# Reading mutations at a minibinder interface with an ANTAR domain-containing protein

The target is an ANTAR domain-containing protein from Arthrobacter, and the sequence used here may represent one domain of it. The site is a largely helical surface, where hydrophobic side chains lie among polar and charged ones.

Target sequence: MNDDQHGTAAAAASELQDLMLGNESVDQFLEDLAGLSSRILGGTVEVQCGVTYQHRRLATTVACSSDEARVLDEIQYGFGDGPCLHAISSGSTVVVDDVRTDGRWPDYFEAVANREYYSMMGVPLVLGADSGAALNFYAAAPSTFTSTTQELAEGFAAQAAKALQMVLRVSKHANTSSDLKAAMESRTTIDIAIGIIMGQNRCTQSEAYDMLKRASNAQNVKVRDIAERMVSGISSSPAETHFSD

Starting minibinder, 73 residues: MEYISKLSREKRRKALLAFLIFMLVVELVRRGEEPPEAVLRELRRGAEALGLSVEELAEIFREFYRLMYGDER

In silico complex, binder last:
């Protein structure tokens, strides 16, 4: 009995260690993390999550629980300021009780006014000295992020950072840096494609991203693949890219 | 027969997430705090996704922690 249970658990733990030490995509882990974050903080009020990675002055959403979280993140990056970018730079949690009354980022809040997410929280994800990350929470009601919710989110973020560090440690140092840099390079291609769509259709950045998303869904390919096709000039553009007003 | 033989490469993300939630629960309990129902629900879902009871998951993850970090808790 005793050695049978101990041997079984120890053998299972060793196999789990081998599983976690095998090849692991940082992108796949971050996608699941965003979904889990949304579920942990959500309830009767819808909560969505984006994961921001910032290197130097380039910020990108590397994972999200929904397309709406990505849009809210991306609009913020267009202004170069906002709750999640401030959380990264300050190393402290930022809570916005109501975007309609908070005065800290008026251009950002005006740009997202019609998106029906009224409270926000940016929680830093401590990864290292030269790069910043954050969990960005968006709630469909004001004042969703109380002090109790903030403490839970900070505790969760601390565990998420440890788990992410474990994933990164298993990857070779060059691979870890390469995976994050590859995500940033793909983001740059998406930004170029967005600029092309905005120029051709005289639409907002949010509308251009929605067009890319619709094309991605219609062709059953990732947004980054649609963007790469547009930038390369080799493939057919999404139908919207050929339209003029 | 090995518990972990059911943990294939397709389930490694589920194992990582379950471990994250397990460590959150451990930390909350160490602080004398009661884990919220949302956290406990995700722990149960993580165990179920791995084909384990919560008790089996806790036993395995405690041993895993020792393997990864030595005697640190």
């Amino acid at each position: 009995m005793n050695d049978d249970q101990h041997g079984t658990a120890a053998a299972a733990a060793s196999e789990l260690q081998d599983l976690m030490l095998g090849n692991e995509s940082v992108d796949q882990f971050l996608e699941d993390l965003a979904g889990l974050s949304s579920r942990i903080l959500g309830g009767t009020v819808e909560v969505q999550c984006g994961v921001t990675y910032q290197h130097r002055r380039l910020a990108t959403t590397v994972a999200c629980s929904s397309d709406e979280a990505r849009v809210l993140d991306e609009i913020q990056y267009g202004f170069g300021d906002g709750p999640c970018l401030h959380a990264i730079s300050s190393g402290s949690t930022v809570v916005v009780d109501d975007v309609r009354t908070d005065g800290r980022w008026p251009d950002y809040f005006e740009a997202v006014a019609n998106r029906e997410y009224y409270s926000m929280m940016g929680v830093p994800l401590v990864l290292g000295a030269d790069s910043g990350a954050a969990l960005n929470f968006y709630a469909a009601a004001p004042s969703t992020f109380t002090s109790t919710t903030q403490e839970l989110a900070e505790g969760f973020a601390a565990q998420a950072a440890k788990a992410l560090q474990m994933v990164l440690r298993v990857s070779k140092h060059a691979n870890t840096s390469s995976d994050l840099k590859a995500a940033m390079e793909s983001r740059t291609t998406i930004d170029i494609a967005i600029g092309i769509i905005m120029g051709q259709n005289r639409c907002t950045q949010s509308e251009a991203y929605d067009m890319l998303k619709r094309a991605s869904n219609a062709q059953n390919v990732k947004v980054r693949d649609i963007a790469e096709r547009m930038v390369s000039g080799i493939s057919s553009s999404p139908a919207e890219t050929h339209f003029s007003d | 027969m090995e518990y972990i033989s059911k943990l294939s490469r397709e389930k490694r993300r589920k194992a990582l997430l379950a471990f994250l939630i397990f460590m959150l629960v451990v930390e909350l309990v160490r602080r004398g705090e009661e884990p919220p129902e949302a956290v406990l629900r995700e722990l149960r879902r993580g165990a179920e996704a791995l084909g384990l009871s919560v008790e089996e998951l806790a036993e395995i993850f405690r041993e895993f922690y020792r393997l990864m970090y030595g005697d640190e808790r």

The binder has three helices. Helix 1 lies across target Phe29, Leu36 and Phe156, helix 2 meets the region around target Arg39 and Ile40, and helix 3 rests mainly against the target's N-terminal stretch. All structures and outcomes here are computed, and none reflects a measured affinity. Each design is built from, and compared with, the best one so far, called the working design.

## 1. L17K/F19E

L17K/F19E is predicted to be strongly deleterious. In helix 1, binder Leu17 normally rests on target Asp32 and Leu36, and binder Phe19 on target Met20 and Met166. The variant has no reliable placement, so its contacts cannot be read. Putting charges against hydrophobic surface probably costs more in lost hydration than any pairing with target Asp32 could repay.

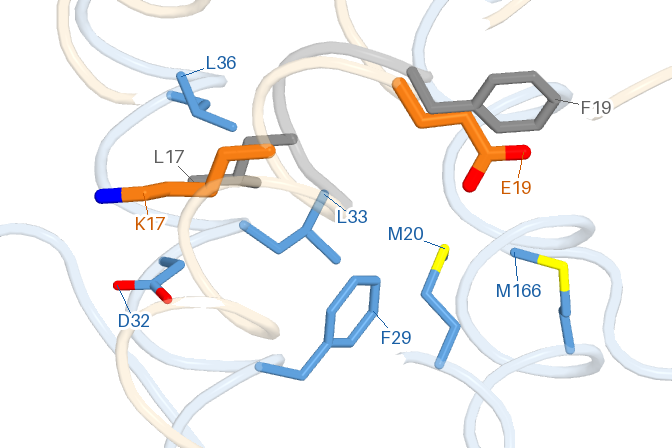
L17K/F19E near target Met20, Asp32, Leu36 and Met166, with old side chains in gray, new ones in orange and target residues in blue. Only one of the repeated predictions is pictured each time, with dashes for its possible hydrogen bonds; the discussion ignores those that don't recur across predictions.

## 2. I21V/M23F/L57I/E59G

I21V/M23F/L57I/E59G underperforms in silico. In a shifted pose, binder Val21 keeps target Leu36 but loses Ile40, while binder Phe23 reaches beyond target Gln159 to Met184 and Arg187. Binder Gly59 gives up target Ala9, and position 57 remains outside the interface. A larger side chain can add contacts without improving the design as a whole.

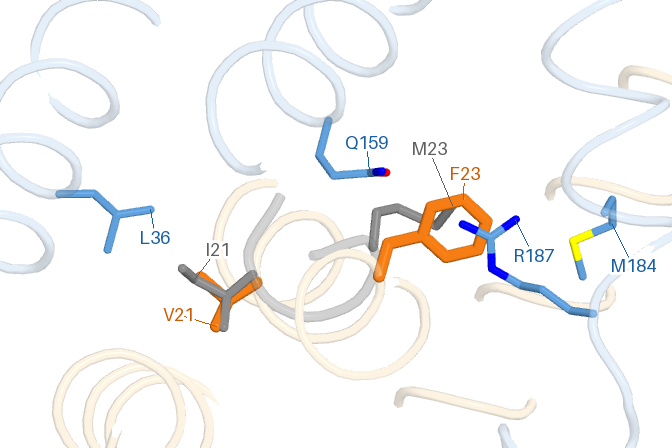
I21V/M23F with target Leu36, Gln159, Met184 and Arg187, the old binder overlaid on the new pose.

## 3. A15G/L16Y/L17V/E42M

With A15G/L16Y/L17V/E42M, the design comes out far behind in the prediction. No dependable complex emerges. Tyrosine may crowd the place of binder Leu16 among target Met20, Phe29 and Val167, and valine at 17 may fall short of target Leu36. Methionine cannot reproduce binder Glu42's salt bridge to target Arg39, and glycine tends to destabilize helices, so there are several possible causes.

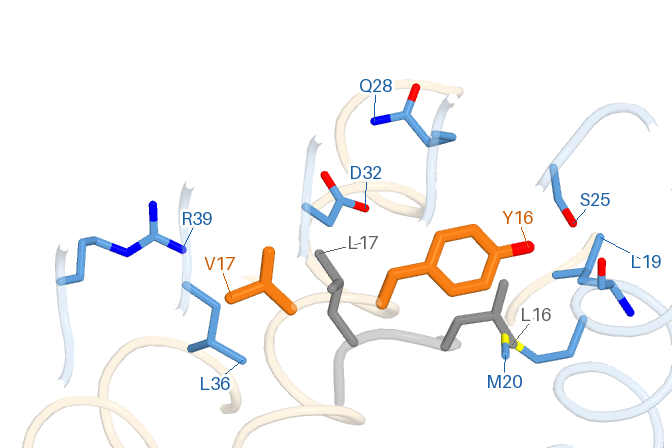
L16Y/L17V with target Leu19, Met20, Asp32 and Leu36.

## 4. R30K/E33I/E59K/R73Q

R30K/E33I/E59K/R73Q is predicted to be neutral and is not kept. Binder positions 30 and 73 have no lasting target contact before or after, and binder Ile33 only grazes target Glu151. In helix 3, Lys59 trades packing on target Ala9 for a hydrogen bond to Gln5. These positions are peripheral, which may explain why the set makes so little difference.

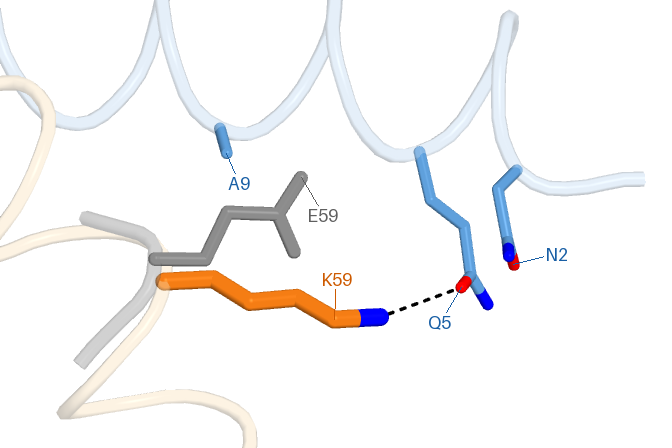
E59K with target Asn2, Gln5 and Ala9.

## 5. L24N/A38N/R41Q

The combination L24N/A38N/R41Q is inferior by the score. The binder adopts a different pose. Its Leu24 covers target Gly155, Phe156 and Gln159, whereas Asn24 retains only Phe156. In helix 2, binder Asn38 replaces alanine's contact with target Ile40 by a hydrogen bond to the backbone of Gly42, and position 41 loses a faint contact with target Arg39. Reduced hydrophobic coverage at 24 is a plausible cost.

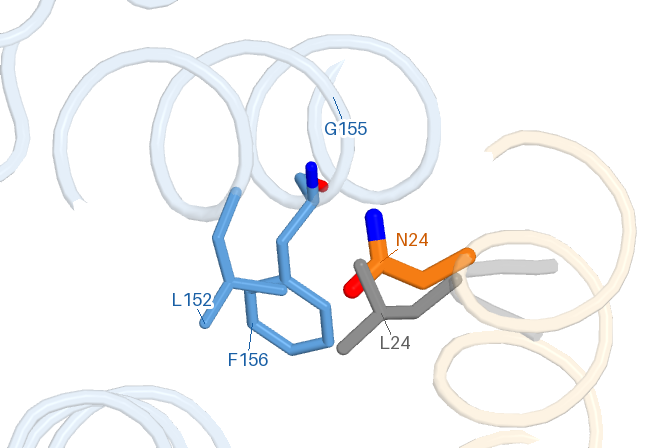
L24N with target Leu152, Gly155 and Phe156, the old binder overlaid on the new pose.

## 6. K11Y/A15G/L24A/F64M

K11Y/A15G/L24A/F64M is expected to reduce affinity greatly. Its placement is too uncertain to interpret, leaving only the old contacts as a guide. Binder Lys11 and Ala15 merely brush the target, but Leu24 is well engaged, and Phe64 in helix 3 spans target Leu16, Gln17, Met20 and Met166. Truncating the leucine and exchanging the ring for a flexible chain could loosen both helices.

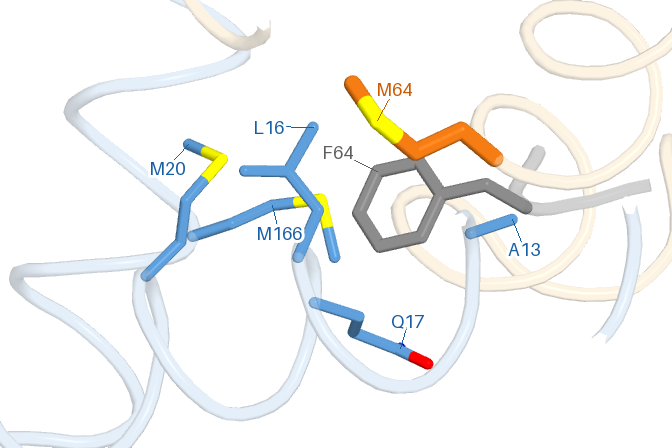
F64M with target Leu16, Gln17, Met20 and Met166.

## 7. L24E/F61L/E63T

L24E/F61L/E63T underperforms by a wide margin in silico. Again the prediction settles on no clear arrangement. In the working design, binder Phe61 touches target Leu16, and binder Glu63 is marginal. Glutamate at 24 is the likeliest problem, since it would bring a charge against the ring of target Phe156, although its effect is not isolated.

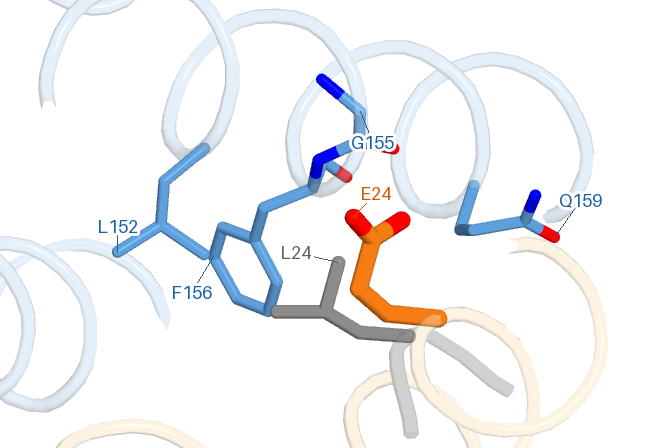
L24E with target Leu152, Gly155, Phe156 and Gln159.

## 8. L20Y/E59N

L20Y/E59N is far inferior by the score. Binder Leu20, midway along helix 1, fits among target Phe156, Gln159, Ala160 and Ala163. Tyrosine reaches target Phe29 but loses Phe156 and Ala160, and the pose shifts. Binder Asn59 keeps only a light touch on target Ala9. The pocket around position 20 seems poorly suited to a long aromatic side chain with a polar tip.

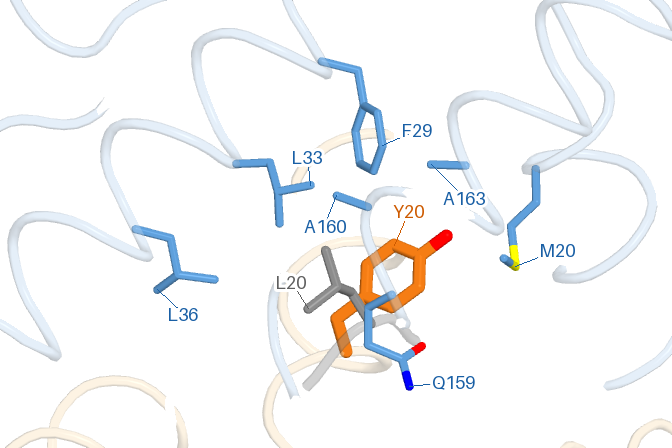
L20Y with target Phe29, Gln159, Ala160 and Ala163.

## 9. E2S/R13F/E42M/I60L

For E2S/R13F/E42M/I60L, the predicted effect is strongly deleterious. The variant cannot be positioned with confidence. Its new side chains cannot form the salt bridges from binder Arg13 to target Asp32 or from binder Glu42 to target Arg39. That loss may outweigh any relief from removing binder Glu2 near target Glu15. The effect of changing binder Ile60, which rests on target Ala12 and Ala13, is unknown.

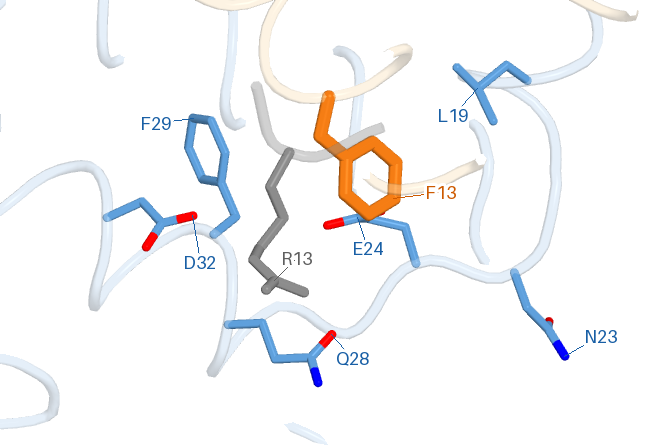
R13F with target Gln28, Phe29 and Asp32, the variant overlaid on the earlier design's pose.

## 10. I4M/L17H

I4M/L17H falls far behind in the prediction. As the pose shifts, binder His17 only skims target Asp32 and loses leucine's contact with target Leu36. In the binder's N-terminal loop, Met4 retains none of isoleucine's packing on target Ala12, Glu15 and Leu16. Either change could matter, but lysine, valine and histidine at 17 now all accompany large setbacks, suggesting that leucine's shape and hydrophobicity both count.

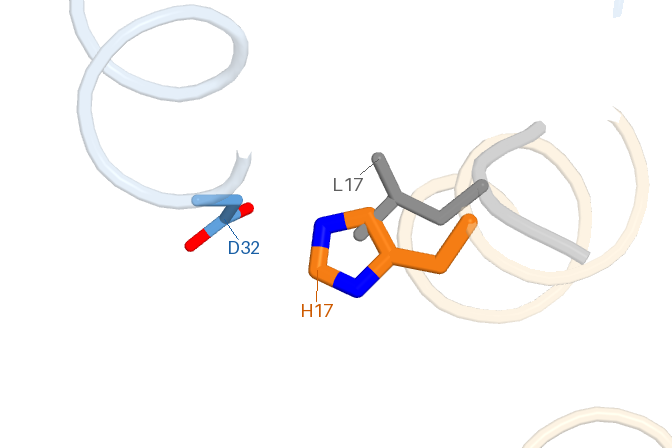
L17H with target Asp32, the old binder overlaid on the new pose.

## 11. R12Y/R13Q/A15M

R12Y/R13Q/A15M is expected to reduce affinity sharply. Early in helix 1, binder Tyr12 lies against target Leu19, Met20 and Asn23 and hydrogen-bonds to the Met20 backbone, but the salt bridge to target Glu24 is gone. Binder Gln13 keeps target Gln28 and loses the bridge to Asp32. New packing, including binder Met15 on target Leu16, apparently cannot compensate for removing both arginines.

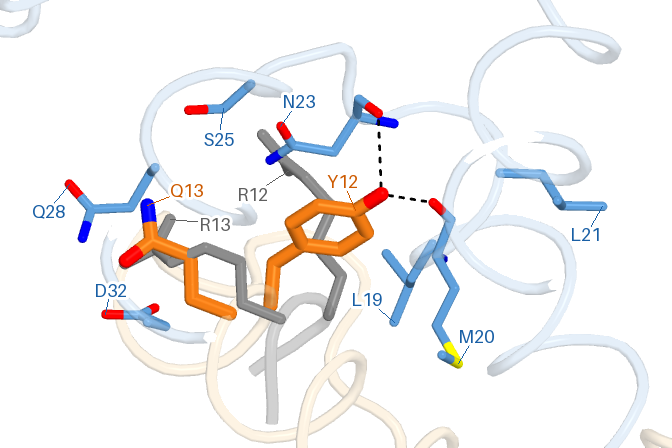
R12Y/R13Q with target Leu19, Met20, Asn23, Gln28 and Asp32.

## 12. R13E/L17A/L24I

R13E/L17A/L24I underperforms severely in silico. There is no trustworthy pose to inspect. In the old arrangement, binder Glu13 would face the like charge of target Asp32, and binder Ala17 would leave a gap near target Leu36. Isoleucine at 24 stays hydrophobic but branches closer to the backbone, and its effect cannot be separated from the other two.

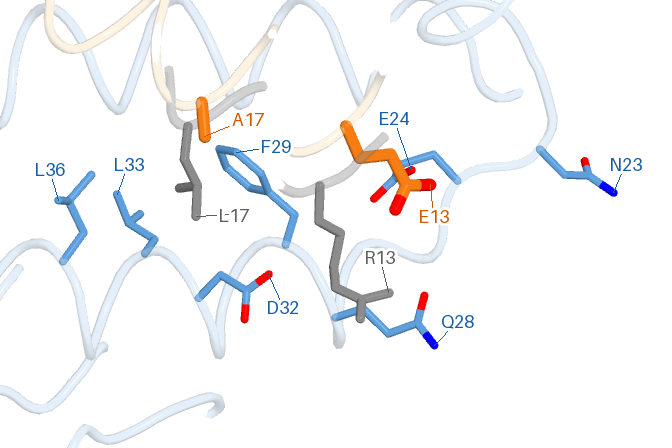
R13E/L17A with target Gln28, Asp32 and Leu36, the variant overlaid on the earlier design's pose.

## 13. R41K/E42R/E59M/F61W

R41K/E42R/E59M/F61W is predicted to be deleterious. Reversing the charge at binder position 42 removes the salt bridge to target Arg39. In the shifted pose, the arginine instead hydrogen-bonds to the backbone of target Ile40, Leu41 and Gly42 and leans on Leu152. Binder Lys41, Met59 and Trp61 make no stable target contact. The new bonds seem insufficient to offset the lost bridge and helix 3 packing.

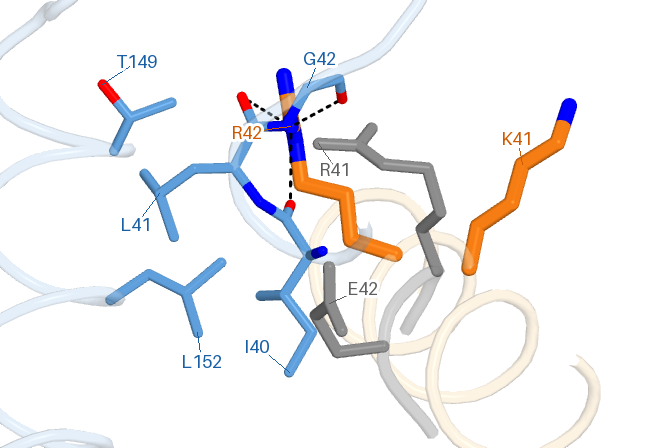
R41K/E42R with target Ile40, Leu41, Gly42 and Leu152, the old binder overlaid on the new pose.

## 14. R12N/F61N/L67S/M68N

With R12N/F61N/L67S/M68N, the design comes out behind in the prediction. The binder shifts, and its Asn12 bonds to the backbone of target Leu19 but cannot form the salt bridge to Glu24. In helix 3, binder Asn61 leaves target Leu16, binder Ser67 scarcely reaches target Ala13, and binder Asn68 hydrogen-bonds to target Gln17 while losing Met166. These small polar residues probably replace too little of the packing they remove.

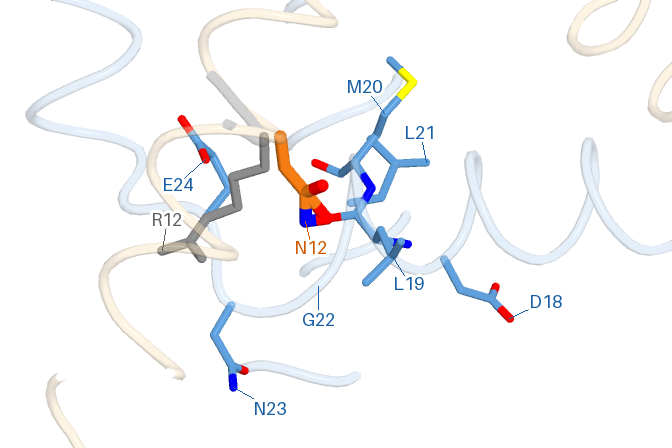
R12N with target Leu19, Met20, Asn23 and Glu24.

## 15. I4V/I21V/A38N

I4V/I21V/A38N outperforms the starting sequence in silico and becomes the working design. Binder Asn38 keeps the packing on target Ile40 and hydrogen-bonds to the backbone of Ile40 and Gly42. An amide suits this spot, where a target helix ends and exposes backbone groups. Binder Arg12 also gains bonds to the backbone of target Met20 and Gly22. Meanwhile, binder Val4 disengages and Val21 touches only target Leu36.

Asn38 is a plausible contributor, but no design isolates it. Both A38N and I21V appeared earlier in designs that underperformed, so the accompanying mutations matter.

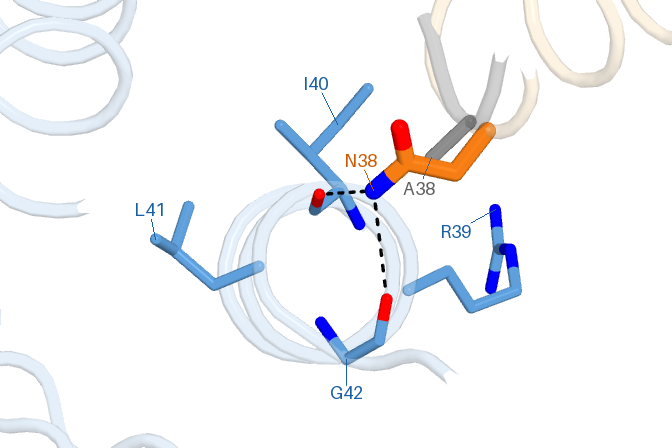
A38N with target Arg39, Ile40, Leu41 and Gly42.

## 16. R12K/P36M/E42A

R12K/P36M/E42A is far inferior to the new working design by the score. No convincing complex is found. Lysine preserves the charge of binder Arg12 but lacks the branched group suited to bonding with the backbone of target Met20, Gly22 and Asn23. Alanine at 42 removes the salt bridge to target Arg39, and replacing binder Pro36, which sits on target Leu152, may loosen the loop before helix 2.

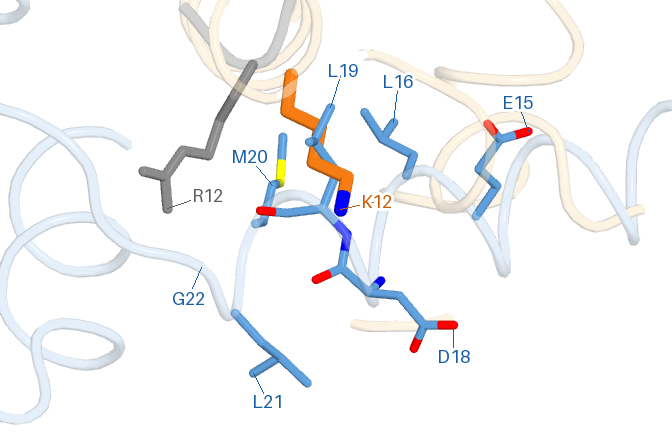
R12K with target Leu19, Met20 and Gly22, the variant overlaid on the earlier design's pose.

## 17. V4I/L20I

V4I/L20I is expected to enhance affinity, and both mutations are carried forward. Binder Ile20 keeps target Phe156, Gln159, Ala160 and Ala163, and exchanges Leu36 for Phe29. Unlike tyrosine, it reaches Phe29 without giving up Phe156 and Ala160. Binder position 4 returns to isoleucine but remains disengaged, so the fit at 20 is the likelier explanation. The gain comes despite binder Arg12 losing its backbone bonds to target Met20 and Gly22.

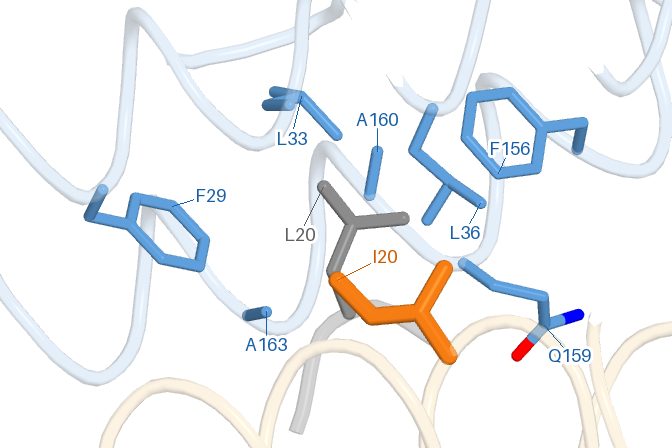
L20I with target Phe29, Leu36, Phe156, Ala160 and Ala163.

## 18. K11E/A18L/F19A/E33I

K11E/A18L/F19A/E33I is predicted to be beneficial and is kept. None of the new side chains holds a steady target contact, and binder Phe19 has already lost its original packing in the working design. Replacing binder Glu33 removes a negative charge near target Glu151, which may relieve repulsion. E33I was also part of neutral design 4, whose parent did not show that close approach. The contacts do not explain what the other three mutations contribute.

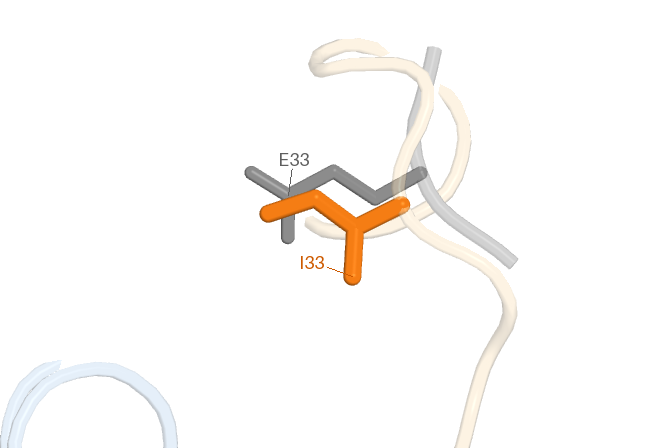
E33I, with no target residue near enough to be drawn.

## The final design

Design 18 is the best overall and comes out far ahead of the start in the prediction, with a confidently modelled interface. It carries K11E/A18L/F19A/L20I/I21V/E33I/A38N.

Final sequence: MEYISKLSREERRKALLLAIVFMLVVELVRRGIEPPENVLRELRRGAEALGLSVEELAEIFREFYRLMYGDER

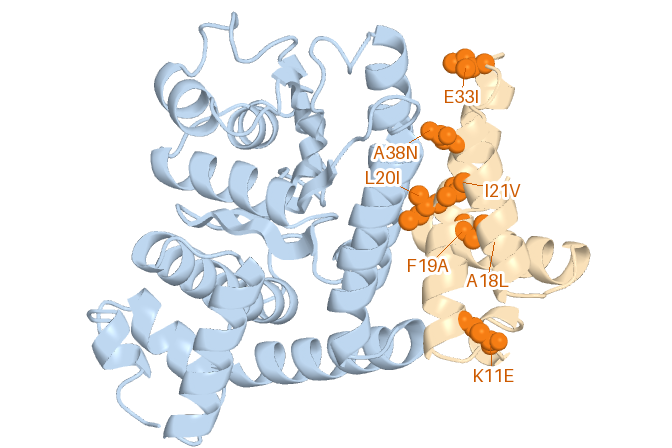
The whole final complex, with the target in pale blue, the binder in pale orange and side chains that differ from the start as orange spheres.

## What this target wants from a binder

Because mutations were made in groups, preferences at single positions are inferences. The predictions favor an aliphatic face on helix 1. In the final design, binder Leu16 meets target Phe29, Ala163 and Met166, while binder Leu17 covers target Phe29, Leu33 and Leu36. Binder Ile20 spans target Phe29, Phe156 and Ala160, and binder Leu24 lies on target Leu152, Gly155 and Phe156. From helix 3, the large hydrophobic Phe64 and Met68 extend this surface around target Met166.

Around that core, the predictions favor complementary polar groups: binder Arg13 opposite target Asp32, binder Glu42 opposite target Arg39, and binder Arg31 opposite target Glu151, with an uncharged residue at binder position 33. Exposed target backbone offers further partners, at Leu19 for binder Arg12 and at Gly42 for binder Asn38.

The changes to avoid, by these predictions, are polar, charged or shortened side chains at binder positions 17 and 24, tyrosine at 20, and replacement of Arg12, Arg13 or Glu42.